# Shaping a minibinder against human IFT22

The target is human intraflagellar transport protein 22 homolog (IFT22): MLKAKILFVGPCESGKTVLANFLTESSDITEYSPTQGVRILEFENPHVTSNNKGTGCEFELWDCGGDAKFESCWPALMKDAHGVVIVFNADIPSHRKEMEMWYSCFVQQPSLQDTQCMLIAHHKPGSGDDKGSLSLSPPLNKLKLVHSNLEDDPEEIRMEFIKYLKSIINSMSESRDREEMSIMT

The starting design is a 65-residue minibinder: SEAERELLELMEEHYEFLVGSLGDQPRKALELAERFVEVMRENPKFAPYVTDERAERYLDRVRNR

The site combines target strand residues V38, I40 and W62, loop residues G37 and F70, and a helical stretch bearing C73, P75, A76 and L77. Charged target residues, including K3, E42, E60, K79 and D80, border this largely nonpolar surface. The binder meets it with its first two helices and the loop between them.

All structures and outcomes here are computed predictions, not measurements, and real binding may differ.

## L22→W and E38→K

What happens if a loop leucine grows into tryptophan while a charge on helix 2 is reversed?

Result: Predicted affinity decreases sharply, and the starting sequence remains the working design. Binder L22 rests against target V38 and I40, and binder E38 lies near the similarly charged target D80. The mutant cannot be placed reliably. Lysine should ease that repulsion, so crowding by tryptophan is the likelier, though unproven, cause.

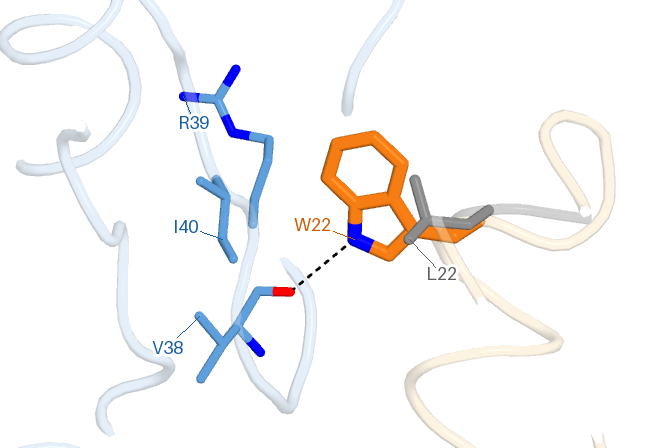
L22→W near target V38, R39 and I40, with the old binder laid onto the new pose (old side chain gray, new one orange, target residues blue). The close-ups each come from a single predicted structure, whose polar contacts are dashed; a bond that most other predictions lack is treated as absent in the text.

## H14→F, E34→R, R35→N and Y58→F

How do new phenylalanines in helices 1 and 3 combine with rearranged charges on helix 2?

Result: The mutant ranks about the same and is not kept. Binder F14 adds target A76 to the histidine's contact with target C73. Binder N35 trades arginine's salt bridge with target D80 for a hydrogen bond to the backbone of target A76. Positions 34 and 58 make no lasting contact. Elsewhere, binder G23 gains a hydrogen bond to target Y32 while binder E13 loses one to target S72, so gains and losses may cancel.

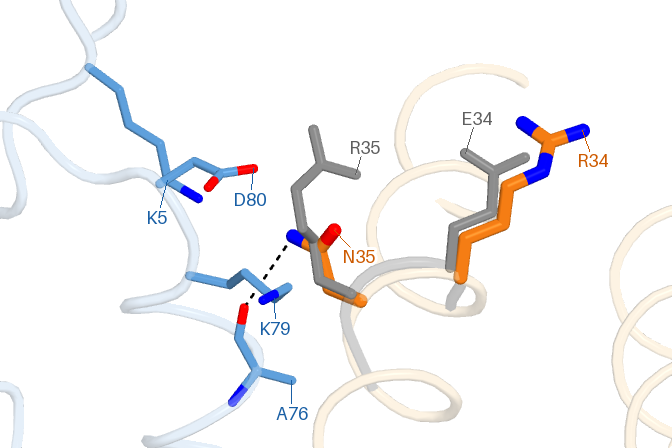
R35→N and E34→R with target K5, A76, K79 and D80.

## S21→Y, Q25→V, L32→F and F36→M

What follows from aromatic rings at 21 in helix 1 and 32 in helix 2, alongside a loop valine and a methionine at 36?

Result: This mutant ranks far worse and is dropped. In the working design, the small S21 hydrogen-bonds to the backbone of target G37 and V38, and L32 nestles among target W62, A76 and L77. Binder F36 meets target A76, while binder Q25 grazes target I40. No dependable arrangement emerges after mutation. The new rings may be too bulky, but the four effects cannot be separated.

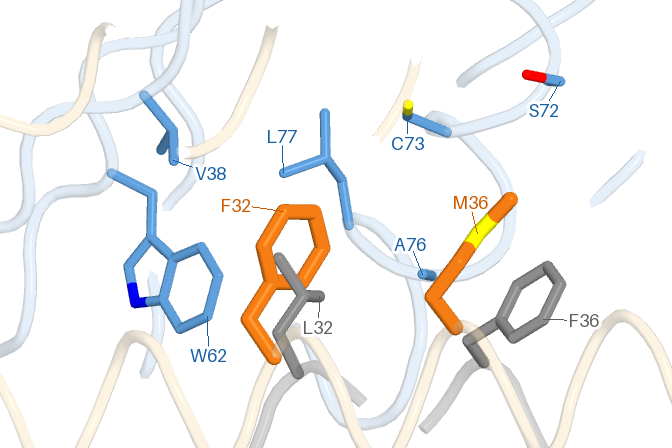
L32→F and F36→M with target V38, W62, C73, A76 and L77.

## E31→R, R35→N, F46→Y and Y58→F

Suppose N35 and F58 return, now with a charge reversal on helix 2 and a loop tyrosine. Which way does the prediction move?

Result: The mutant comes out ahead, and all four mutations enter the working design. Binder R31 turns a repulsion with target E60 into a salt bridge, although it approaches the positive target K3. The amide of binder N35 again bonds to the backbone of target A76, and binder H14 gains a bond to the backbone of target S72. Positions 46 and 58 stay out of regular contact. No single mutation can claim the gain.

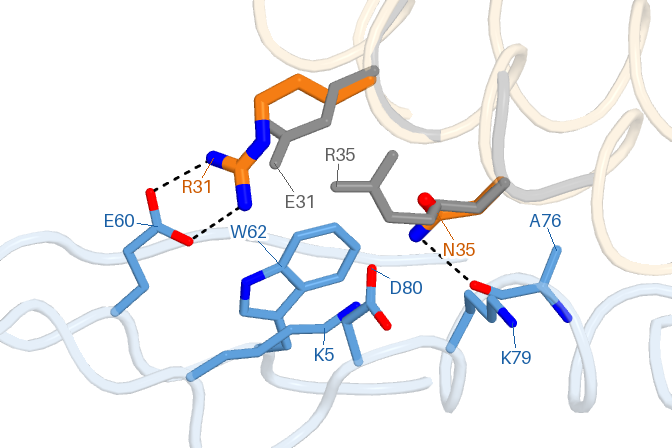
R35→N and E31→R with target E60, W62, A76, K79 and D80.

## L22→Y and L32→M

How does the binder respond when leucines in the loop and helix 2 become tyrosine and methionine?

Result: It falls far behind in the prediction, so both leucines stay. Binder L22 covers target V38 and I40, and binder L32 covers target A76 and L77, but the mutant's placement is too uncertain to read. An aromatic residue at 22 has again accompanied a collapse, suggesting limited room there.

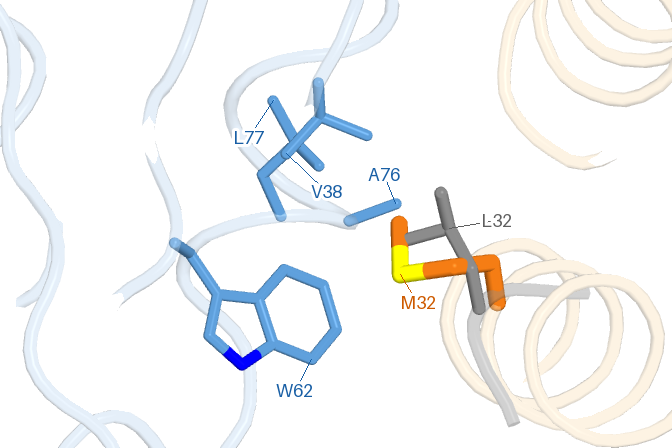
L32→M with target V38, W62, A76 and L77.

## H14→V, F17→I, R31→Y and E42→W

What if helix 1 exchanges two rings for branched side chains, and helix 2 exchanges two charges for rings?

Result: Predicted affinity decreases greatly, and nothing is carried forward. Binder F17 spans target G37, V38, F70, C73 and L77, with binder H14 alongside at target S72 and C73. Binder R31 and E42 form salt bridges with target E60 and K79, respectively. With all four replaced, no credible complex is predicted. Smaller side chains, lost charges and the weaker helix preference of β-branched residues could all contribute.

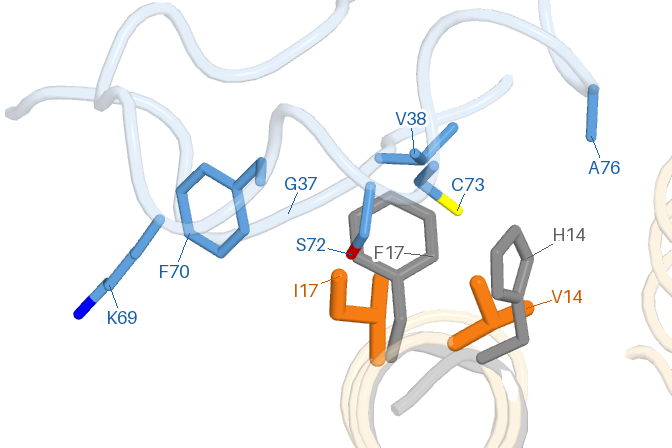
F17→I and H14→V with target G37, V38, F70, S72 and C73.

## R31→K and N35→D

How much do two modest-looking swaps on helix 2 matter?

Result: The mutant ranks worse, leaving the working design unchanged. Binder K31 gives up arginine's bridge to target E60 and only brushes target D80. Binder D35 still lies against target K79 but loses the backbone bond to target A76. Aspartate lacks asparagine's hydrogen-bond donor and brings negative charge near target D80, which plausibly explains part of the decline.

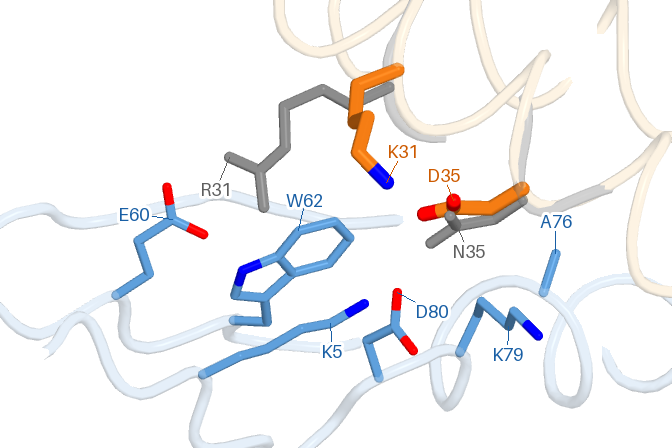
N35→D and R31→K with target E60, A76, K79 and D80.

## R31→K and L32→M

And if that lysine is paired with a neighboring methionine instead?

Result: This pair comes out behind in the prediction and is set aside. Binder K31 bridges to target D80 in place of target E60, and binder M32 adds target C73 to leucine's contacts with target A76 and L77. Meanwhile, binder H14 loses its bond to target S72, and binder S21 exchanges a backbone bond with target V38 for one with target Q36. The new contacts apparently fail to repay those disturbed.

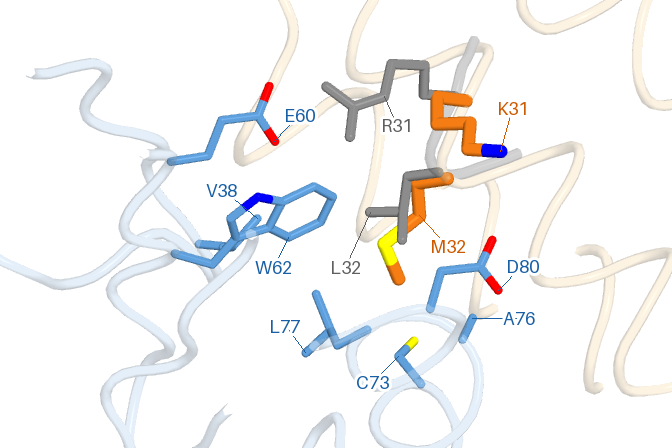
L32→M and R31→K with target E60, C73, A76, L77 and D80.

## F17→W and V39→D

What comes of a larger ring on helix 1 and an added acid on helix 2?

Result: The mutant ranks far worse and is discarded. Binder F17 fits among target G37, V38, F70, C73 and L77, while binder V39 leans on target P75 and K79. The mutant has no trustworthy position on the target. Tryptophan may overfill its space, or aspartate may sit poorly beside the nonpolar proline.

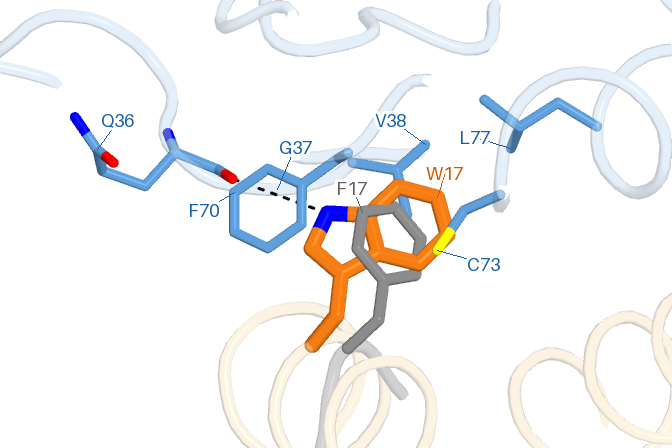
F17→W with target G37, V38, F70, C73 and L77.

## R31→E and E38→D

On helix 2, what happens when position 31 reverts to glutamate and the acid at 38 is shortened?

Result: Predicted affinity increases slightly, and both mutations join the working design. Binder E31 forfeits the salt bridge and again faces the negative target E60, but it contacts target W62 and removes a positive charge near target K3. Binder D38 largely withdraws from target K79. These contacts do not clearly explain the gain, though they suggest that the bridge from position 31 is dispensable.

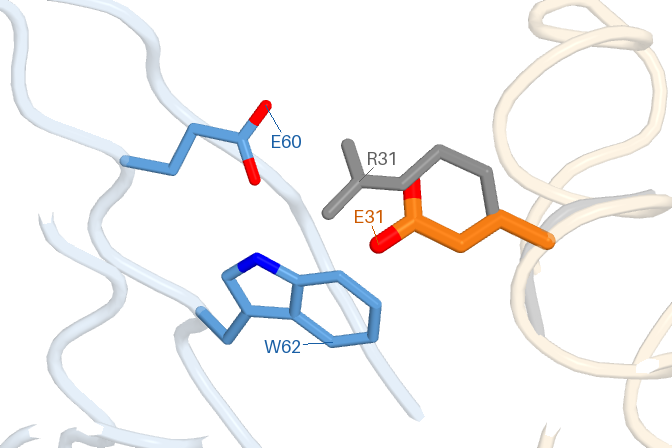
R31→E with target E60 and W62.

## Q25→V, K28→N, E31→L and D38→Y

How does the design fare with a loop valine and three charges removed from helix 2?

Result: It ranks worse, and the working design stands. Binder K28 forms salt bridges with target E42 and E60. Asparagine loses both, keeping contact with target I40 and bonding to the backbone of target V38. Binder V25 and L31 offer little contact, while binder Y38 lies against target K79. Binder F17 and S21 also lose their packing with target V38. The missing bridges are a reasonable suspect among several.

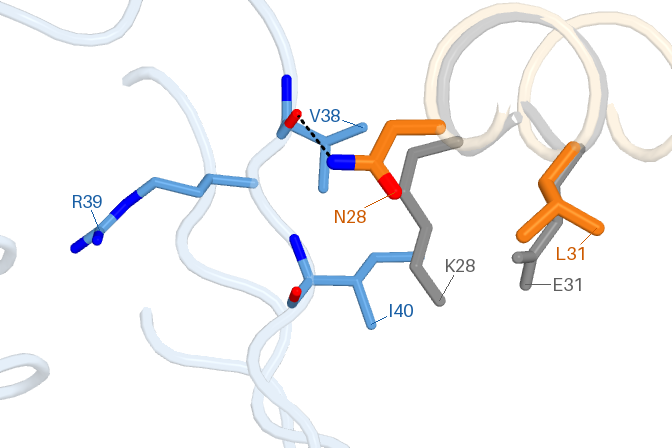
K28→N and E31→L near target V38, R39 and I40, with the old binder laid onto the new pose.

## H14→T and V39→E

What is the effect of threonine on helix 1 together with glutamate on helix 2?

Result: The mutant comes out far behind in the prediction and is not adopted. Binder E39 keeps valine's contact with target P75 and adds a salt bridge to target K79. Binder T14, however, loses the backbone bond to target S72 and scarcely reaches target C73. Lost packing at 14, or the cost of partly burying an acid at 39, may outweigh the bridge.

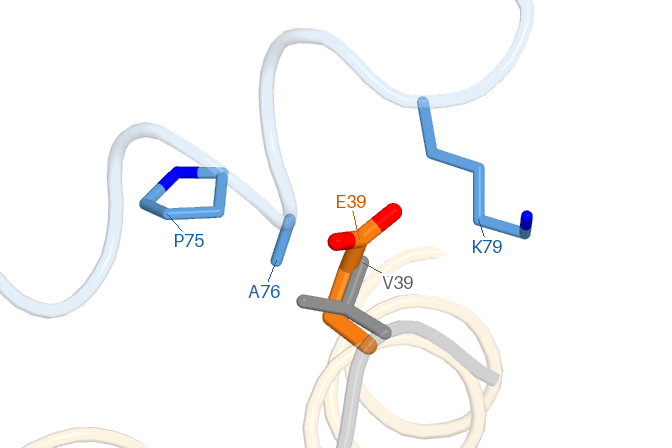
V39→E with target P75, A76 and K79.

## A3→D, G23→K, N35→Y and Y46→F

What does tyrosine at 35 on helix 2 do, alongside an acid early in helix 1 and two loop mutations?

Result: Predicted affinity decreases steeply, so none is kept. Binder Y35 still touches target A76 and K79 but lacks asparagine's backbone bond. The other three positions have no persistent contact before or after. Elsewhere, binder K28 loses its bridge to target E42 and binder H14 its bond to target S72, while binder Q25 gains a bond to target I40. Replacing the flexible G23 might reshape the loop, although the cause remains unresolved.

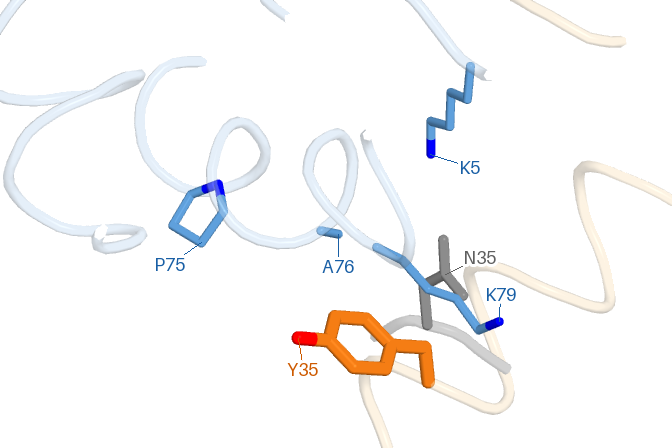
N35→Y with target K5, P75, A76 and K79.

## L30→M and F36→A

What happens when helix 2 gains a methionine and has a phenylalanine trimmed to alanine?

Result: The mutant ranks slightly better and becomes the working design. Binder position 30 does not steadily engage the target with either residue. By now binder F36 only skims target A76, as does alanine, so the ring appears unnecessary. Binder S21 regains contact with target G37, while binder H14 loses its bond to target S72 and binder E31 leaves target W62. The contacts offer no clear reason for the small gain.

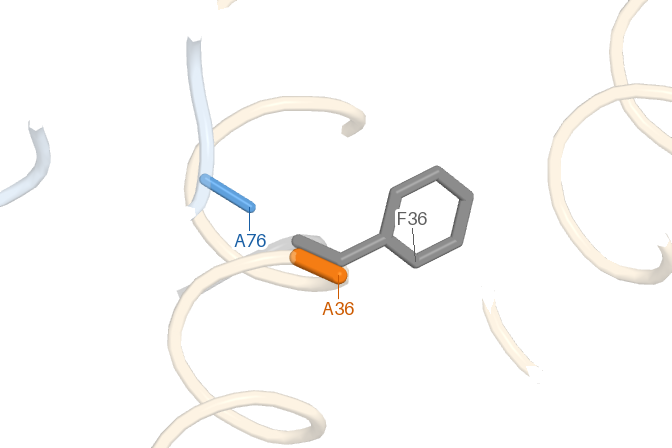
F36→A beside target A76.

## F17→N and G20→N

How do two asparagines on helix 1 affect the prediction?

Result: The mutant ranks worse and is not retained. Binder N17 only grazes target Q36 and F70, giving up phenylalanine's broad nonpolar contact, and binder N20 loses glycine's faint contact with target Q36. The binder shifts, bringing its Y15 against target C73 and A76 and breaking the links from its E13 to target S72 and its E42 to target K79. A small polar amide probably cannot anchor this patch as the ring does.

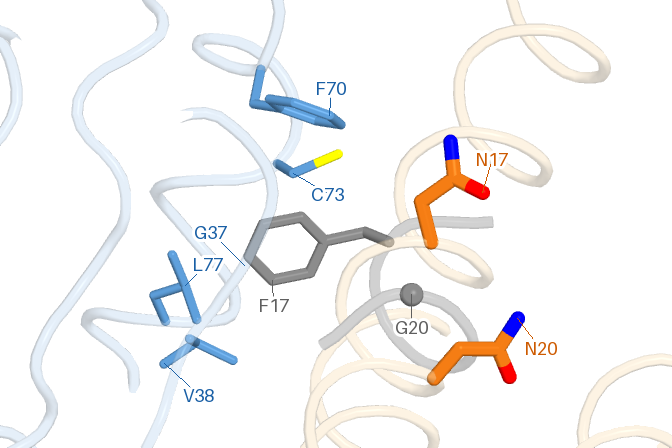
F17→N and G20→N with target G37, V38, F70, C73 and L77.

## The final design and what the target wants

The best design overall carries L30→M, R35→N, F36→A, E38→D, F46→Y and Y58→F: SEAERELLELMEEHYEFLVGSLGDQPRKAMELAENAVDVMRENPKYAPYVTDERAERFLDRVRNR

It ranks far better than the start, and its predicted interface is moderately confident.

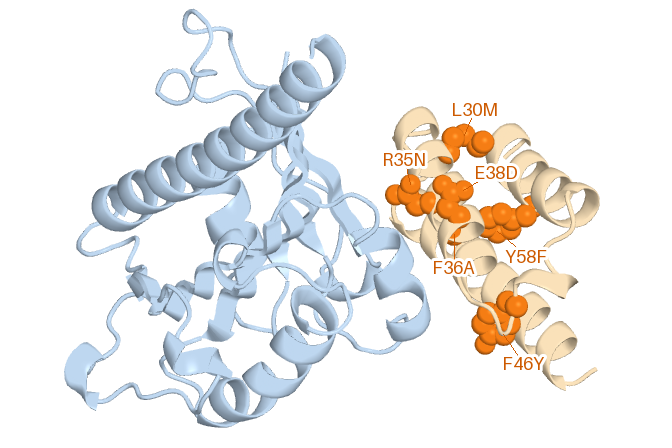
The final complex, with the target pale blue, the binder pale orange and side chains that differ from the start as orange spheres.

The predictions favor a closely fitted nonpolar center, though mutations always came in groups and individual preferences are inferred. Binder F17 covers the patch around target V38, F70 and C73, binder L22 meets target V38 and I40, and binder L32 meets target A76 and L77. Binder H14 against target C73 and binder V39 against target P75 extend that surface.

Around it, they favor compact hydrogen-bonding residues: binder S21 for the backbone of target V38, and binder N35 for that of target A76. At the rim, a positive binder K28 pairs with target E42 and E60, and a negative binder E42 pairs with target K79. Alanine suffices at binder position 36, and position 31 needs no salt bridge.

The predictions disfavor mutants that replace F17 or L32, put aromatic rings at 21, 22 or 35, shrink H14, remove the charge of K28, or place acids at 35 or 39 of the binder. For predicted affinity, preserving the central fit appears to count for more than adding a salt bridge.